Fitting a minibinder to a UPF0033 domain

The surface this binder covers is made of two helices and a neighbouring loop. One side offers a proline and a run of hydrophobic side chains bordered by lysines, and the other presents tyrosine, phenylalanine and histidine rings beside an aspartate. It belongs to a UPF0033 domain-containing protein from Pseudomonadota.

The target sequence, possibly one domain of that protein: MKNNEGTQELDLSGLNCPLPVLKTKKKLSSMDAGERLFVVCTDQGSFDDFKYFCDHSGHKLVSRERTEDKICFLIERK

The starting design, a 72-residue minibinder with three helices: GSPYEGVDFEGLSPRELRQVSRILVRAAKEGKSKEEAKRLARKFAREKFKRGEVSEKVSIAAIAYVRVVLAD

The predicted pose of the binder on its target:
Amino acid sequence: MKNNEGTQELDLSGLNCPLPVLKTKKKLSSMDAGERLFVVCTDQGSFDDFKYFCDHSGHKLVSRERTEDKICFLIERK
Amino acid sequence: GSPYEGVDFEGLSPRELRQVSRILVRAAKEGKSKEEAKRLARKFAREKFKRGEVSEKVSIAAIAYVRVVLAD
Repeated sequence: MKNNEGTQELDLSGLNCPLPVLKTKKKLSSMDAGERLFVVCTDQGSFDDFKYFCDHSGHKLVSRERTEDKICFLIERK
Repeated sequence: GSPYEGVDFEGLSPRELRQVSRILVRAAKEGKSKEEAKRLARKFAREKFKRGEVSEKVSIAAIAYVRVVLAD
């Protein structure tokens, strides 16, 4: 369940790239390995930004979903 | 206050943020490793500044970003 008590949430709607990744990195740094973070963005550039971020940082991109208005990511802290 | 090596990313204009983002995306796409992506981001930022394509402020922001985002 992406919004249960074991998954933290971060709403970054309205922020322009590359700010969403920057704020997500800061949030992940405060979390323990294996914990999950659900992130909401509205800048469509985030779709690729988060993939590259997870590829290079080692965090697991569990899922990413794009709708017309939003992009949502589920990330697992390495 | 900005915790990002003295760079206030939230104070950058939308245009400045797009300039930073373009540098970072290219570096992330072309870099085959974390260290190469960091090196390329610094290289591209400095080249764009030398060519007058971005301000010194934008160049510094891009370099600071990769230090923060890809820090261990």

Every structure and every effect on binding here is a computer model's judgement, not a measurement. Each round made one mutation in the current lead, beginning with the starting design.

Round 1 tried A45G in the binder's second helix, where the alanine had no consistent contact with the target. Predicted binding was much weaker, and the binder could not be placed reliably. Contacts do not explain this, though flexible glycine may have destabilised the helix.

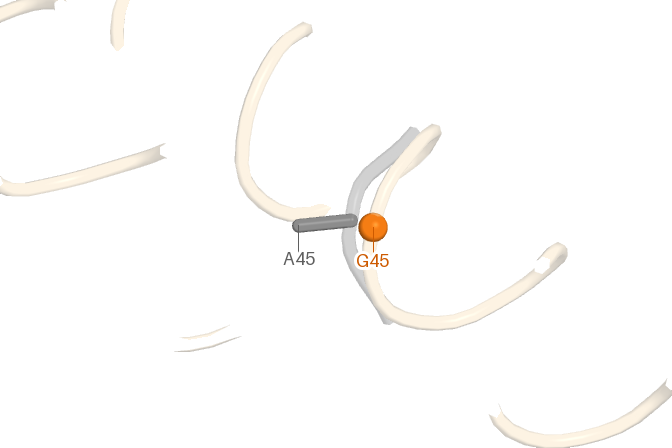
A45G overlaid on the earlier pose, with the old side chain gray and the new residue orange; target residues, blue in close-ups, are too distant to appear. Throughout, dashed lines are the polar contacts of just the one model drawn; some don't hold up in repeat predictions, and the text doesn't count them.

In round 2, Y4H changed a binder loop tyrosine that rested on the target's L22. The mutation was expected to hurt badly, and no dependable bound structure emerged. A smaller, more polar ring may have covered that leucine poorly.

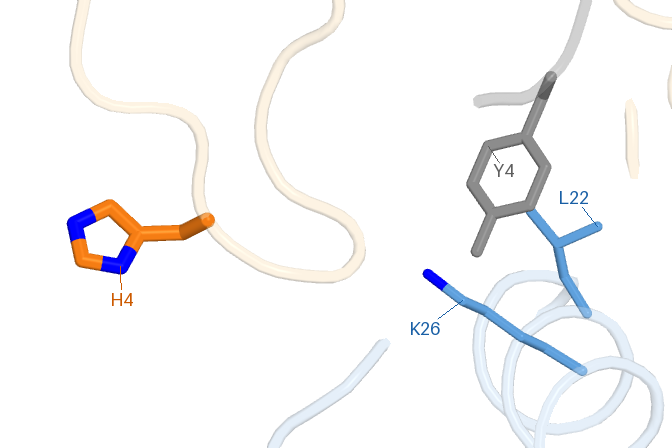
Y4H overlaid on the earlier pose, with target L22 and K26.

Round 3 made K34Q, replacing a second-helix lysine that lay near another positive charge, the target's K78. This was predicted to impair binding severely, leaving the binder's position uncertain. Removing a repulsion would normally help, so the contacts offer no explanation.

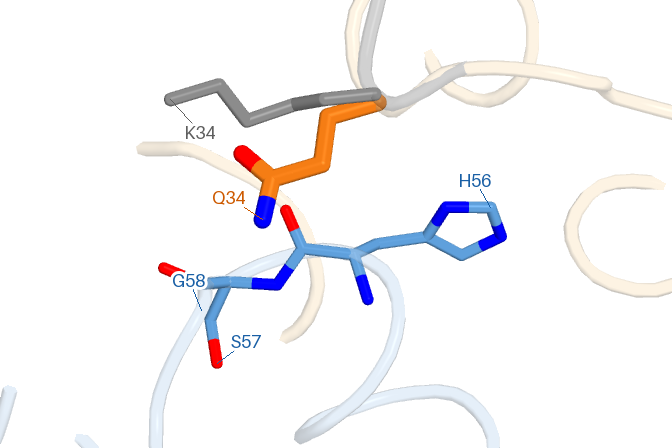
K34Q overlaid on the earlier pose, with target H56, S57 and G58.

Round 4 brought L24F to the first helix, where the leucine touched target P18. Predicted binding became much stronger, and this variant took over as the current lead. The phenylalanine lay against target D49, Y52 and F53, suggesting that a larger, aromatic side chain could reach the target's rings. Binder S21 also gained a hydrogen bond to target D49, and binder V25 met target D48 and D49. In exchange, binder A37 left target H56, and the V68 backbone lost its hydrogen bond to target K25.

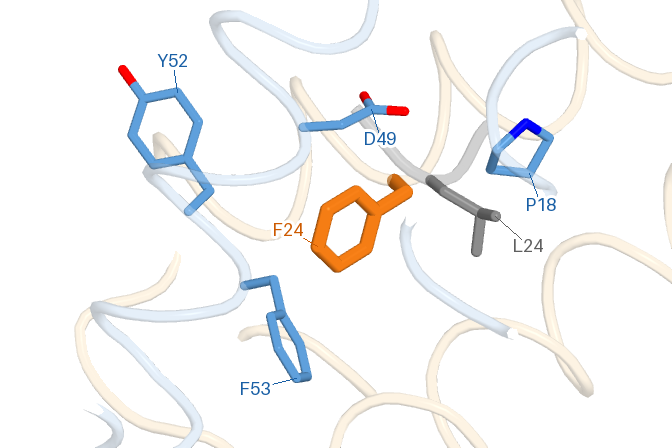
L24F with target P18, D49, Y52 and F53.

Round 5 tested L17M, at a first-helix leucine nestled against target N16, P18 and L19. Predicted binding was weaker. Methionine kept N16 and P18 but traded L19 for C17, while binder F24 lost target F53. The unbranched chain probably matched this surface less closely.

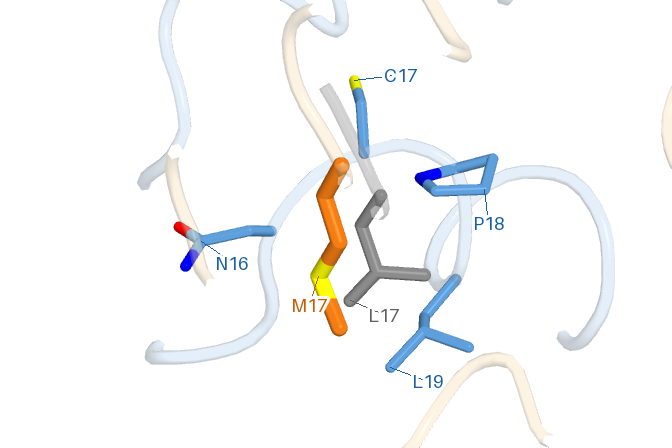
L17M with target N16, C17, P18 and L19.

Round 6 replaced the same leucine, again starting from its contacts with N16, P18 and L19, through L17D. A large loss of binding was predicted. Aspartate touched target C17 and P18, and the salt bridge from binder E10 to target K23 disappeared. Holding a charge against a mostly nonpolar patch was probably costly.

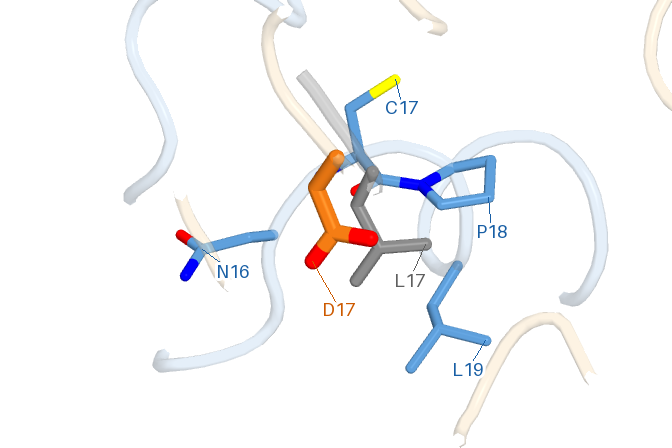
L17D with target N16, C17, P18 and L19.

With L17F, round 7 put an aromatic ring in that leucine's place. Predicted binding fell sharply. The ring sat against target C17, D43 and G45, away from the leucine's partners. The E10 salt bridge broke, and binder F9 moved from target L22 to P18. The ring may have been too bulky for the original site.

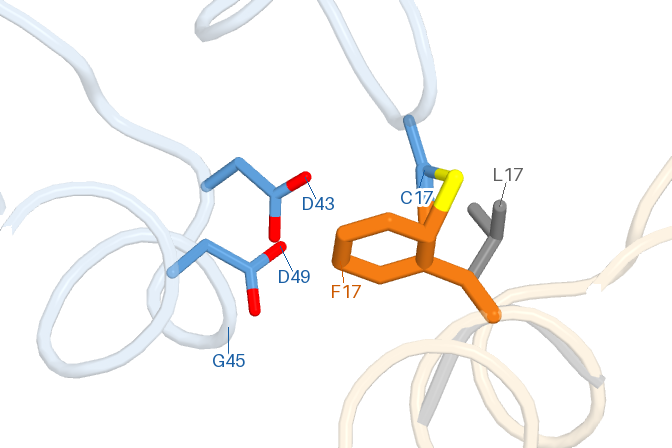
L17F with target C17, D43, G45 and D49, the old binder overlaid on the new pose.

Round 8 introduced A28H in the first helix, where alanine touched target Y52 and its backbone hydrogen-bonded to target H56. The change was predicted to impair binding greatly, and it gave no trustworthy arrangement of the complex. A rigid, polar ring may have been hard to accommodate beside those target rings.

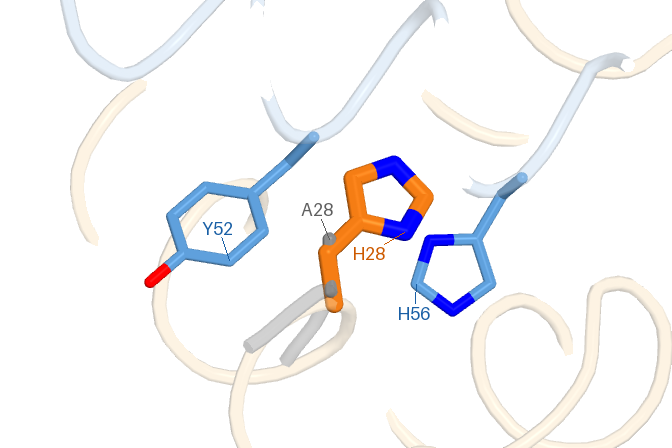
A28H with target Y52 and H56.

In round 9, L70V shortened a third-helix side chain that leaned on target H56. This was expected to hurt binding. Valine still reached H56, and binder Y65 gained a hydrogen bond to target D49, so the contacts do not account for the loss. Valine's lower preference for helices may have contributed.

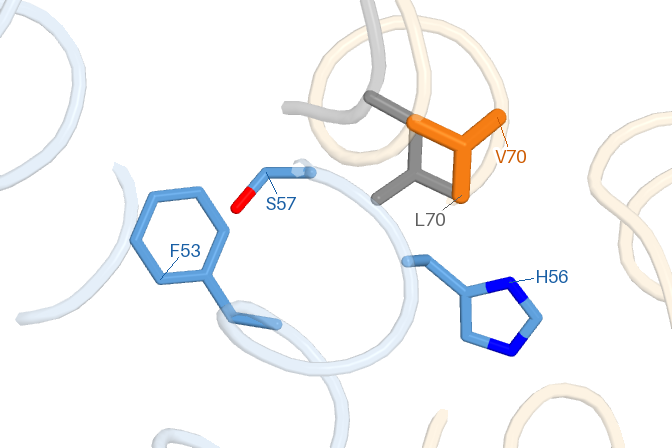
L70V with target F53, H56 and S57.

Round 10 applied L17V to the leucine lying on target N16, P18 and L19. Modelled binding was far weaker. Valine reached only target C17, binder Y4 came off target L22, and the E10 salt bridge was lost. Although hydrophobic, valine was probably too short to stand in for leucine.

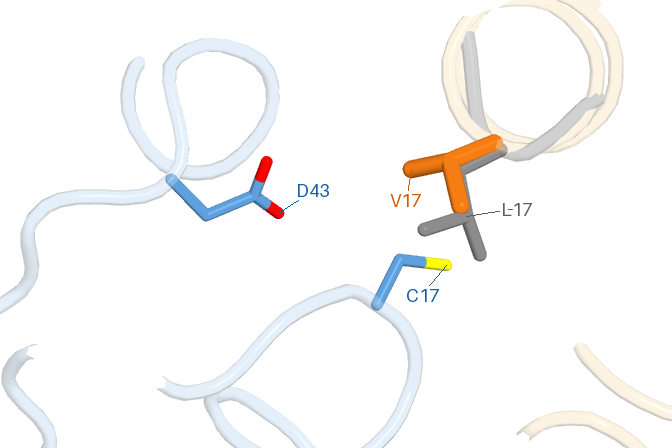
L17V with target C17 and D43, the old binder overlaid on the new pose.

Round 11 swapped that leucine for a polar residue of similar size with L17N. The mutation was predicted to impair binding. Asparagine touched target C17 and hydrogen-bonded to its backbone, but the leucine's contacts and the E10 salt bridge were gone. The new bond apparently did not repay those losses.

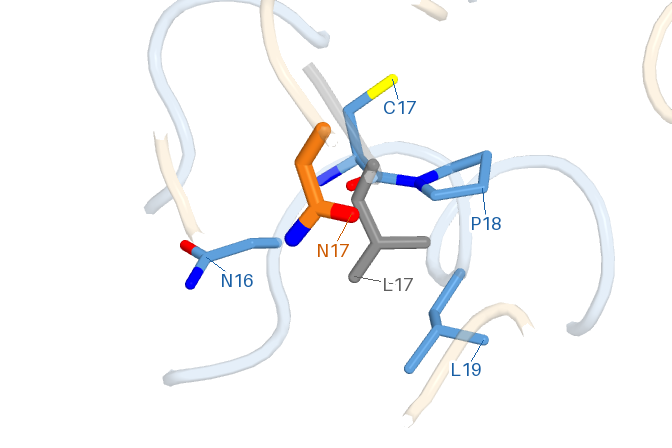
L17N with target N16, C17, P18 and L19.

For round 12, the current lead still carried only L24F, and A28L enlarged the alanine that touched target Y52 and bonded through its backbone to H56. Predicted binding was stronger, so A28L was kept. Leucine preserved both interactions and also pressed against H56, probably giving the two rings more nonpolar cover. Elsewhere, binder Y4 gained target P18 and L19, binder F9 moved from target L22 to C17, binder L17 left P18, and the E10 salt bridge opened. That bridge therefore seemed dispensable, at least here.

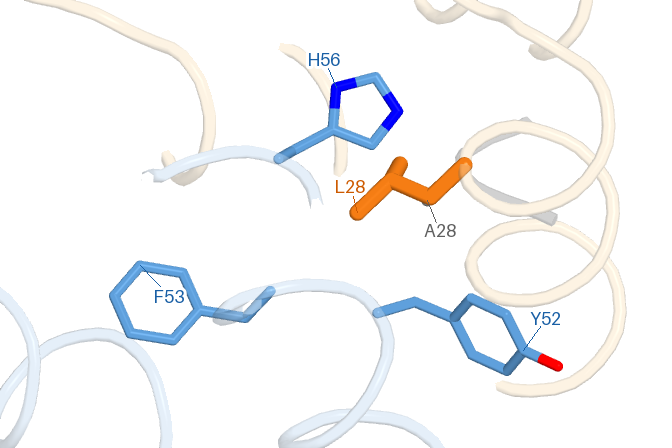
A28L with target Y52, F53 and H56.

Round 13 made L70F at the third-helix leucine beside target H56. It was expected to hurt a great deal, and the model found no convincing placement for the binder. Taken with the valine result, this suggests a space suited to leucine's size and shape.

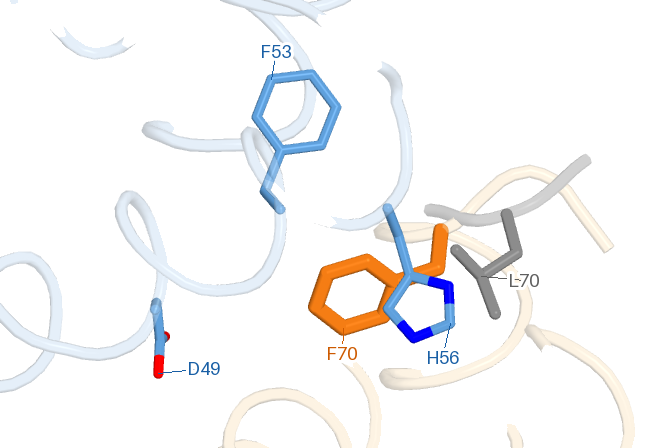
L70F overlaid on the earlier pose, with target D49, F53 and H56.

In round 14, Y65F removed the hydroxyl from a third-helix tyrosine that contacted target C17, P18, V21 and D49, with a hydrogen bond to the aspartate. The mutation was predicted to improve binding and joined L24F and A28L in the current lead. Phenylalanine settled on target P18 and L22. Binder L17 regained target P18 and L19, and the E10 salt bridge returned, while Y4 and F9 gave up the contacts they had gained with A28L. Without its hydroxyl, the ring may have been freer to sit on the hydrophobic patch.

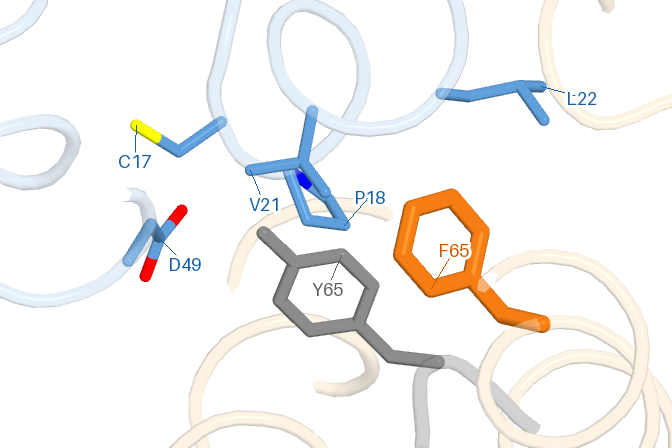
Y65F with target C17, P18, V21, L22 and D49.

Round 15 tried F24K, at a ring that now lay against target V21 and D49. Predicted binding was much weaker. Lysine formed a salt bridge with D49, but the binder shifted, losing the E10 salt bridge and L17's hold on target P18 and L19. A charge pair was apparently a poor substitute for the ring's broad nonpolar face.

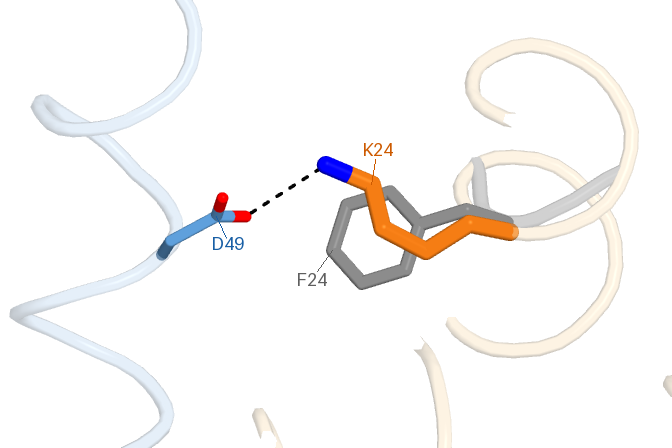
F24K with target D49, the old binder overlaid on the new pose.

In round 16, L17Y replaced the leucine resting on target P18 and L19. Computed binding dropped steeply, and where the binder sat became unclear. Like phenylalanine, tyrosine may have been too large for the site.

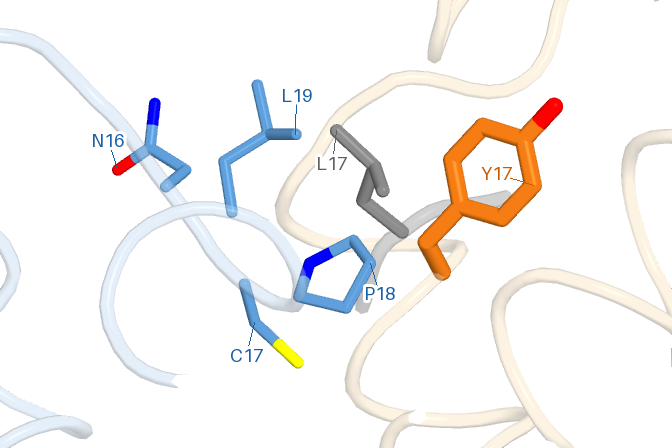
L17Y with target N16, C17, P18 and L19.

Round 17 tested L17H at the same leucine, still on target P18 and L19. This was predicted to impair binding heavily. Histidine lay against target N16 and C17 and hydrogen-bonded to the C17 backbone, while binder S21 lost target P18. As with asparagine, a polar bond seemed unable to replace leucine's hydrophobic fit.

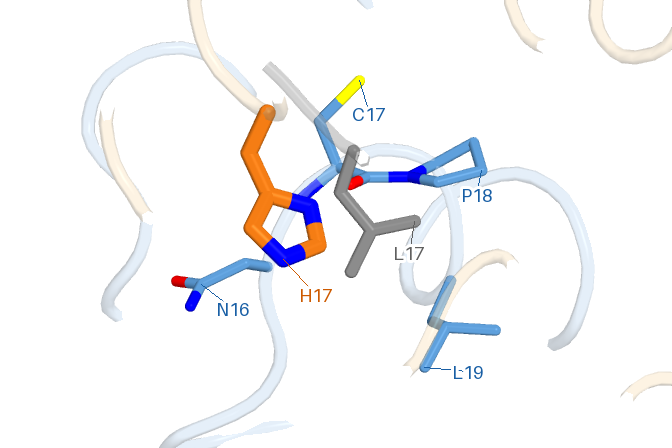
L17H with target N16, C17, P18 and L19.

The best design overall combined L24F, A28L and Y65F. Its interface was modelled with confidence, and its predicted binding was much stronger than that of the starting design.

Its sequence: GSPYEGVDFEGLSPRELRQVSRIFVRALKEGKSKEEAKRLARKFAREKFKRGEVSEKVSIAAIAFVRVVLAD

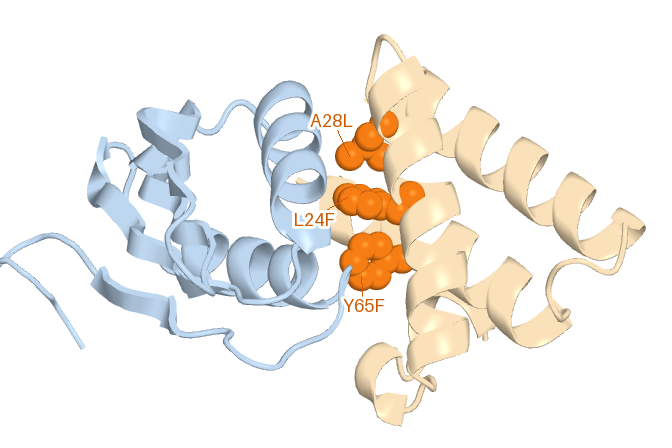
The final complex, with the target pale blue, the binder pale orange and the side chains changed by L24F, A28L and Y65F as orange spheres.

The predictions favor a binder that covers both sides of this surface with well-fitted hydrophobic side chains. Around target P18, L19 and L22, that means leucine at binder position 17 and phenylalanine at 65, supported by F9, V20 and V69. Toward target D49, Y52 and H56, it means phenylalanine at binder position 24 and leucines at 28 and 70. Polar contacts border this core, including the salt bridge from binder E10 to target K23 and hydrogen bonds from the binder's backbone to target H56 and K25.

The predictions argue against trading that packing for charged or polar side chains, even when a new salt bridge or hydrogen bond forms. Hydrophobicity alone was not enough either, since leucine outperformed every replacement tried at 17 and 70. They also favor keeping binder Y4, K34 and A45, although each was tested with only one substitute and the reasons remain uncertain.